# Reading a minibinder's interface with a helix-turn-helix protein

Our starting design was an 86-residue minibinder with four helices, and it lay with its third helix across a helix-turn-helix domain protein from Desulfovibrionaceae.

The target: MEEKIIEGSDNVFADLGLPDPEERAYKADLIMVLESIIKRRGLTQVETARLCGTDQGTLSKVLRGRVGLVSTDRLLRWIGCLGGSVRITVDETPDHVPGPVSVCFLPACP

The starting design: SSLAARLDSPEAQELREAVEKAAKDILKGIPERLAPQLTVLANMLIDAELIKGPVTKEQVEEKAEKVAKMMREAAEIVRELQRARQ

The two are predicted to dock like this:
């Protein structure tokens, strides 16, 4: 399996010219992380909602890809509530070049 | 509000379910890393239809097919760009 760093990289929203492509892409990735944690821990959506301090209806909609219903802060907090450890690493890009925002999920154990 | 209720009406839920079923086939040709983005895209397209006006029960299948067609076109573009980037 090969990963590449390329112009426009892995962002469908940018490729299609849609608005807010960075935010939409990393929210999608955070939801995938959240789903992976839920599945690995064997949690129901009711249990997950309780642990996250939210209602099941909102959680279900977000997990199905409705990212407009949730802020990035909230997604990070939900990941934390379920035992996910969030680390933010910032690398400086070359002079004046805007940098991407990406999500990397490293499961603790396969 | 009236828009919020429309986004979660029974017809909207039927539309989302129909699109989800169609998306399973569409996603088979897409790198796993990008599947969540296409799921988000599907919901954006669904919301765009629902924002235009209420969807009737009779329109659900037609609207689902419209969104699924747009999703297939998007997936094709993504596959072409992934090949070009390798």
């Amino acid at each position: 399996m090969e990963e590449k760093i390329i112009e426009g990289s892995d962002n469908v929203f940018a490729d299609l010219g849609l608005p807010d492509p960075e935010e939409r892409a990393y929210k999608a990735d955070l939801i995938m992380v959240l789903e992976s944690i839920i599945k690995r821990r064997g949690l129901t959506q009711v249990e997950t909602a309780r642990l996250c301090g939210t209602d099941q209806g909102t959680l279900s909609k977000v997990l199905r890809g409705r990212v407009g219903l949730v802020s990035t802060d909230r997604l990070l907090r939900w990941i934390g509530c379920l035992g996910g450890s969030v680390r933010i690493t910032v690398d400086e890009t070359p002079d004046h070049v805007p940098g991407p925002v990406s999500v990397c999920f490293l499961p603790a154990c396969p | 509000s009236s828009l919020a209720a429309r986004l979660d009406s029974p017809e909207a839920q039927e539309l989302r379910e129909a699109v989800e079923k169609a998306a399973k086939d569409i996603l088979k040709g897409i790198p796993e890393r990008l599947a969540p983005q296409l799921t988000v895209l599907a919901n954006m397209l669904i919301d765009a239809e629902l924002i235009k006006g209420p969807v009737t029960k009779e329109q659900v299948e037609e609207k689902a097919e419209k969104v699924a067609k747009m999703m297939r076109e998007a997936a094709e573009i993504v596959r072409e760009l992934q090949r070009a980037r390798q």

Along helix 3, the binder's P36, V40 and M44 covered a largely hydrophobic surface that included the target's F13, A28 and M32. Helix 4 rested against the target's V12, D15 and L16, while helices 1 and 2 faced its basic K61, R64 and R66.

Every structure and outcome here came from a prediction, and none from a laboratory measurement. Each mutant was built on and compared with the best design so far, which I'll call the reference.

## The charged edges and the helix between them

We began with R16Q/R85K. The binder's R16 lay against the like-charged target R66, and its R85 formed a salt bridge with target D15. The predicted interaction lost strength against the reference. Q16 now touched target R64, and K85 only grazed D15. Losing that bridge may have mattered, but binder D8 also lost its bridge to target R66, and neither substitution was tested alone.

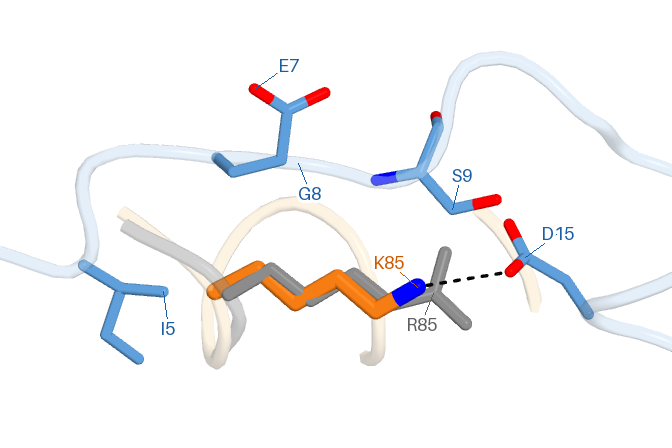
R85K near target S9 and D15, with the old binder laid onto the new pose, the old side chain gray, the new one orange and target residues blue. Here and below, any dashes link polar atoms that lie close in one sampled model; only those that persist from model to model count as bonds in the text.

Next came L34P/V40F. Binder L34 had rested on target D10 and V12, and binder V40 on target F13, A28, G65 and V67. Predicted affinity worsened sharply. The pose shifted, P34 made little contact, and F40 reached target I31 and M32 while leaving F13 and V67. Proline can disturb a helix and phenylalanine can crowd a valine's space, so either could have been responsible.

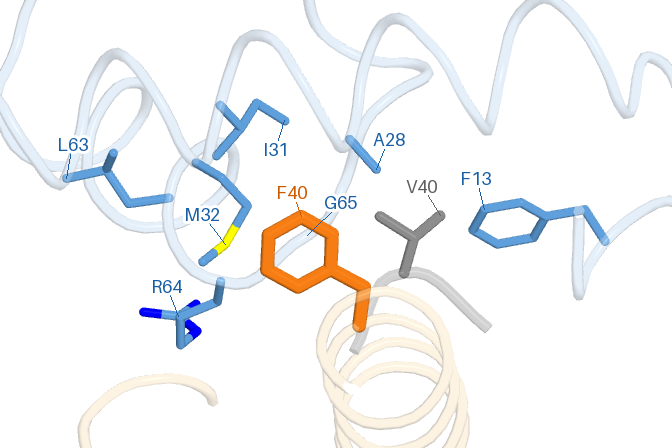
V40F among target F13, A28, I31, M32 and G65.

E20K reversed the charge of a binder glutamate that paired with target R64. Modelled binding dropped. K20 found no lasting partner, and nearby contacts rearranged. The likely cost was trading a salt bridge for another positive charge beside a basic patch.

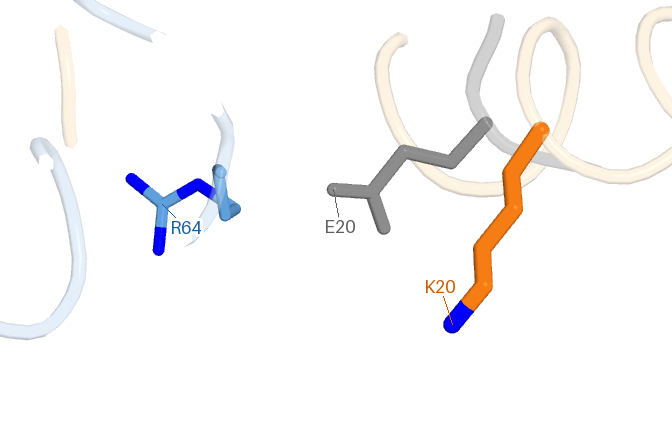
E20K beside target R64.

L7R/R85I changed a binder leucine that skimmed target R66, along with the arginine that bridged to target D15. With these substitutions, the binder was expected to bind far less strongly. No reliable pose emerged, so we had no new contacts to read. Isoleucine cannot form a salt bridge, which made position 85 a suspect, though an unproven one.

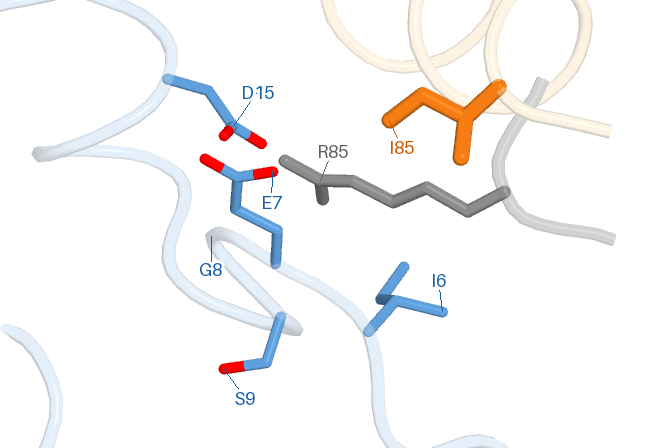
R85I near target S9 and D15, with the mutant laid onto the earlier design's pose.

E20D kept the charge facing target R64 but shortened the side chain by one carbon. The prediction was severely impaired binding. D20 held no stable contact, and binder N43 lost its packing against target G65 and R66. Reach apparently mattered as well as charge, although the contacts did not clearly explain why aspartate fared worse than lysine. The starting design remained our reference.

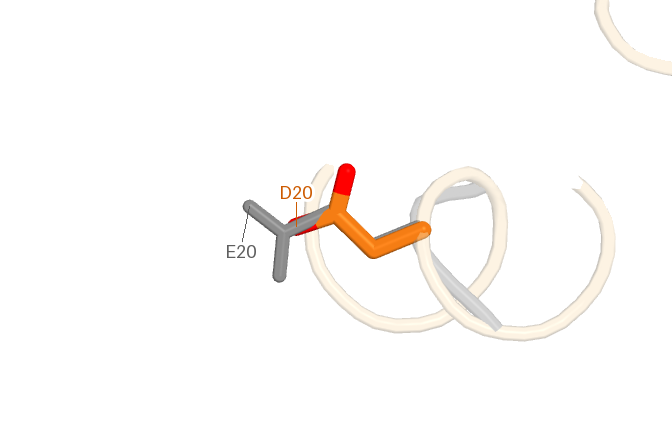
E20D, with the old binder laid onto the new pose and no target residue near enough to draw.

## Along the face of helix 3

L38F enlarged a binder leucine that only brushed target V12. The modelled interaction gained strength over the reference. F38 settled against V12, and binder M44 picked up target L18. The larger ring probably filled space that leucine had left open. This mutant became the reference.

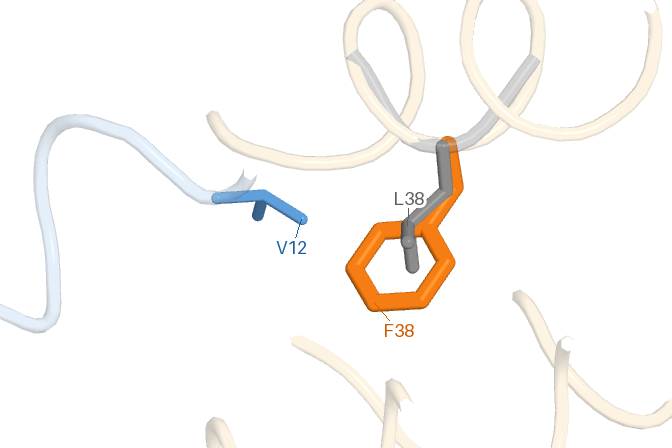
L38F beside target V12.

With F38 in place, L41V trimmed a binder side chain that rested on target L16. Predicted affinity was maintained. V41 touched target F13, L16 and L18, but binder V40 lost target A28 and binder N43 lost target G65. Those gains and losses may have cancelled, and L41 stayed.

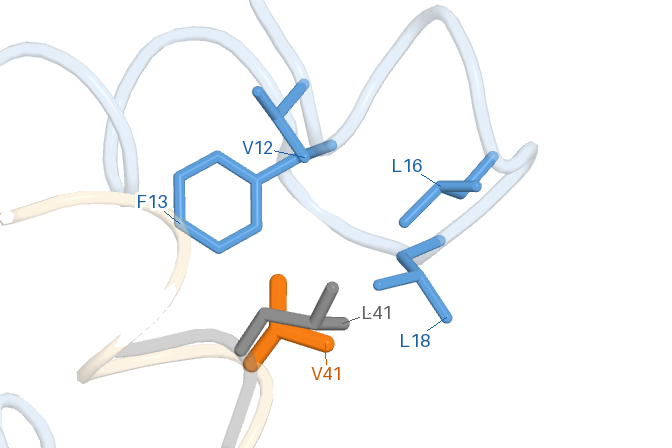
L41V among target V12, F13, L16 and L18.

N43I replaced a binder asparagine that hydrogen-bonded to the backbone of target R64 and lay against G65 and R66. Computed binding fell steeply. I43 still touched G65 and R66, but the hydrogen bond was gone, as was the bridge from binder E20 to target R64. An isoleucine side chain offers a backbone no polar partner, so packing alone seemed insufficient here. N43 was retained.

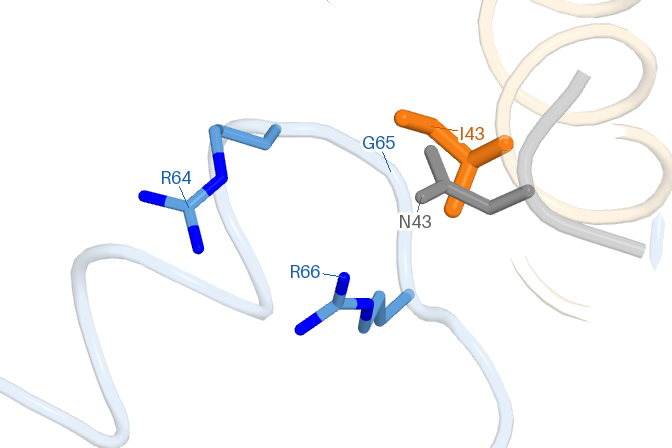
N43I beside target R64, G65 and R66.

M44D put a charge where the binder's methionine had contacted target F13, L18 and R24. Bearing this substitution, the binder was predicted to bind less strongly. D44 made a salt bridge with R24 but gave up the hydrophobic packing. The bridge probably could not repay that loss and the cost of drawing a carboxylate out of water, and M44 stayed.

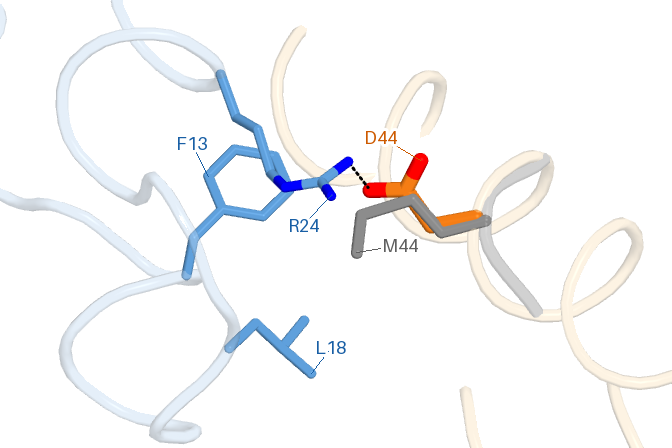
M44D with target F13, L18 and R24.

P36F/K57P changed a binder proline that sat on target A28 and M32, and a helix 4 lysine with no regular target contact. The prediction was improved binding. F36 kept the proline's partners and added target I31 and G65. Nearby, binder E32 met target M32, while binder R33 gained a bridge to target D29 and a hydrogen bond to the D10 backbone. Broader coverage by the ring was the plausible cause, though P36F was never tested alone. Both substitutions joined F38 in the new reference.

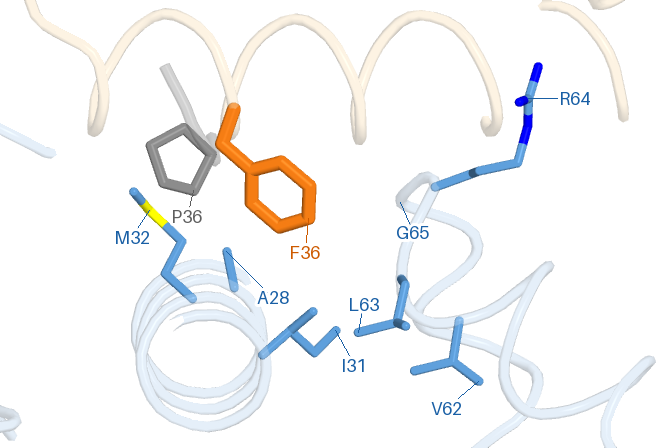
P36F among target A28, I31, M32 and G65.

## Around the rim

In T39Y/Q82E, both original binder residues were marginal: T39 skimmed target R64 and G65, and Q82 skimmed target I6. The computed interaction kept the strength of the reference. Y39 remained peripheral, and E82 sat near the like-charged target D10 and D15. Extra packing elsewhere, including binder F36 on target L63, may have offset any repulsion. Neither substitution was carried forward.

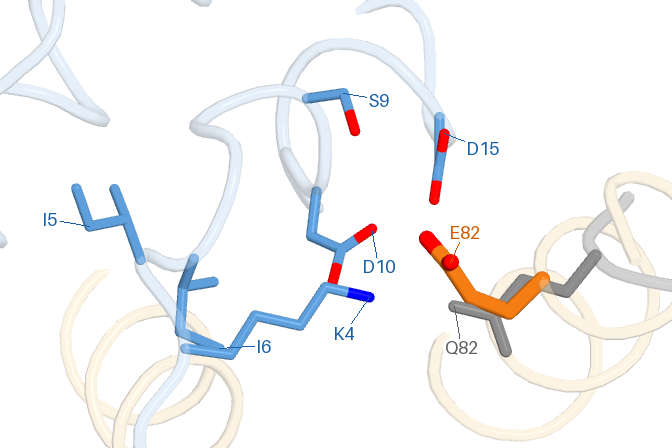
Q82E near target I6, D10 and D15.

Then came E32F, at a binder glutamate lying against target M32. Predicted affinity held steady. F32 touched the same methionine and nothing new, suggesting that a ring had little more to bury there. E32 stayed.

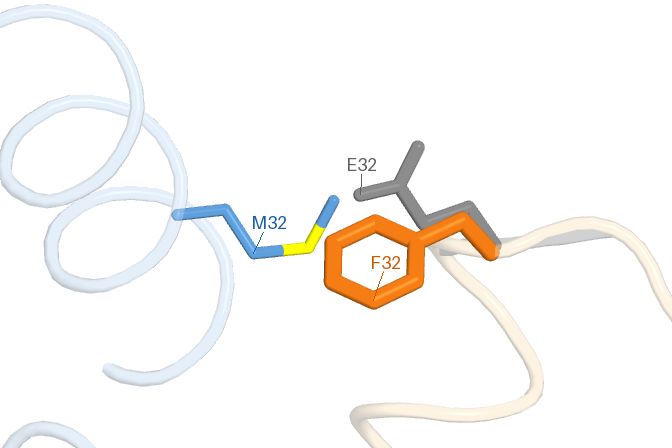
E32F beside target M32.

G53A added a methyl group to a binder loop residue with no persistent target contact. Modelled binding stayed level. A53 found no partner either, presumably because it lay away from the interface, and the reference was unchanged.

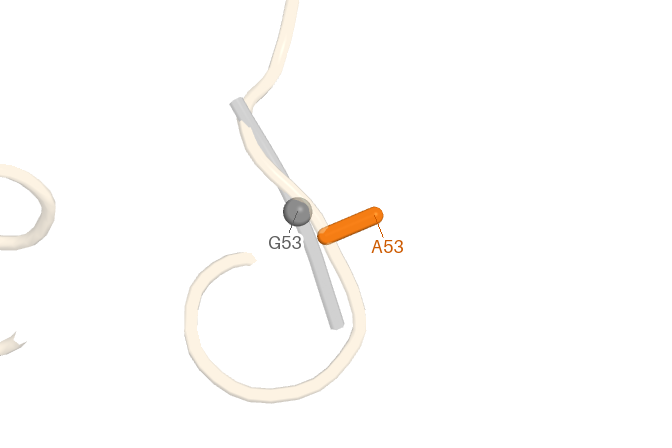
G53A, with no target residue near enough to draw.

L7Y returned to the helix 1 leucine that grazed target R66. The binder was expected to bind with unchanged strength. Y7 made equally faint contact, so the extra bulk apparently bought nothing, and it was not kept.

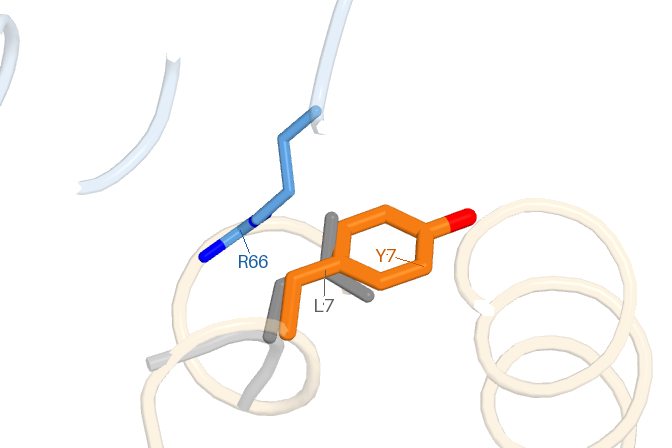
L7Y near target R66.

L7K put a positive charge at that same glancing contact with target R66. The prediction was unaltered binding. K7 hardly engaged R66 either, and L7 stayed. This tolerance pointed toward R85I as the trouble in L7R/R85I, although arginine itself was never tested alone at position 7.

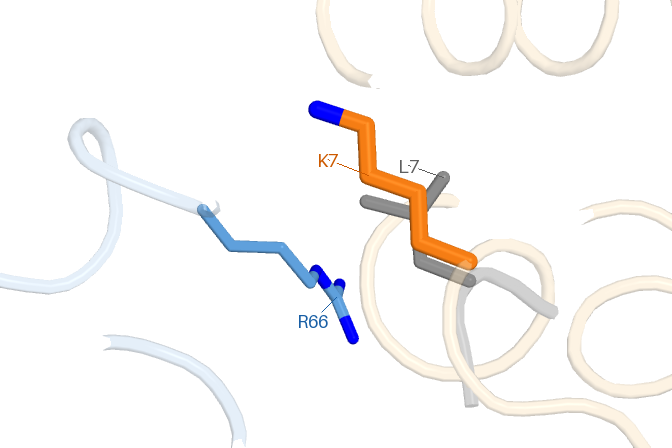
L7K near target R66.

## The start of helix 3 and the binder's tail

F36T/Q37K changed two neighbors. Binder F36 covered target A28, I31, M32 and G65, while binder Q37 hydrogen-bonded to the backbone of target D10 and V12 and leaned on V12 and F13. The predicted interaction lost a great deal of strength against the reference. In a shifted pose, T36 kept target A28 and I31 and hydrogen-bonded to E35, while K37 traded its backbone bonds for a bridge to target D29. Binder R33 lost its links to target D10 and D29. The new polar contacts seemed poor replacements, but we could not divide the blame, and both substitutions were dropped.

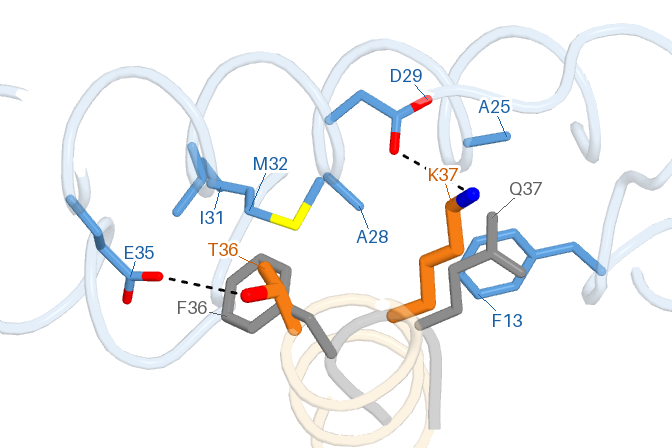
F36T and Q37K among target F13, A28, D29, I31, M32 and E35.

Q86R changed the binder's terminal residue, which had no settled target contact. Predicted affinity was about the same. R86 also stayed free, probably because chain ends tend to be mobile. Binder R33 gained contact with target G8, and binder L34 with target D10, without evident benefit, so the reference stood.

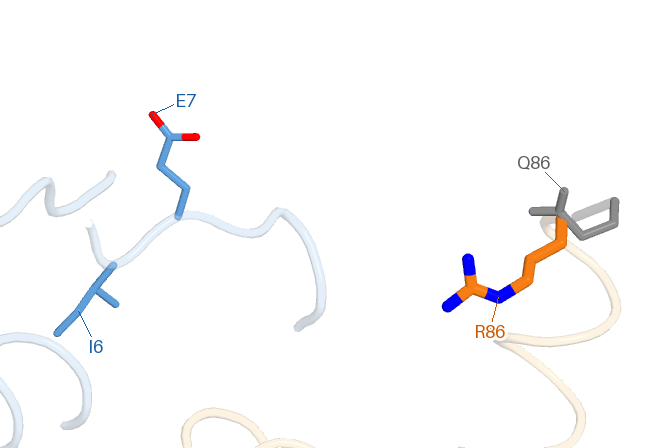
Q86R near target I6 and E7.

## The whole interface

The best design overall carried P36F/L38F/K57P. It was predicted to bind far better than the start, and its interface was modelled with confidence.

Its sequence: SSLAARLDSPEAQELREAVEKAAKDILKGIPERLAFQFTVLANMLIDAELIKGPVTPEQVEEKAEKVAKMMREAAEIVRELQRARQ

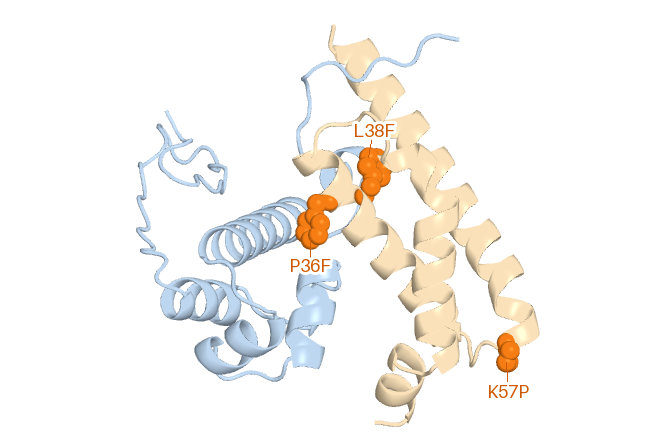
The final complex, with the target pale blue, the binder pale orange and the side chains that differ from the start as orange spheres.

So what did this target want? The predictions favored a hydrophobic face on binder helix 3: an aromatic ring at 38 against target V12, probably another at 36 over target I31 and M32, and a long nonpolar side chain at 44 against target F13 and L18. Binder position 40 may be best left compact, though that evidence came from a double mutant.

Around that face, they favored precisely placed polar groups. Binder N43, and probably Q37, supplied amides for the target's backbone. Binder E20 had both the charge and the reach for target R64, and binder R85 seemed worth keeping opposite target D15.

The predictions argued against shortening or reversing the charged side chain at 20, removing backbone hydrogen bonds, or exchanging hydrophobic packing for a salt bridge. The other substitutions tried at binder positions 32, 39, 41, 53, 82 and 86, like tyrosine or lysine at 7, made little predicted difference.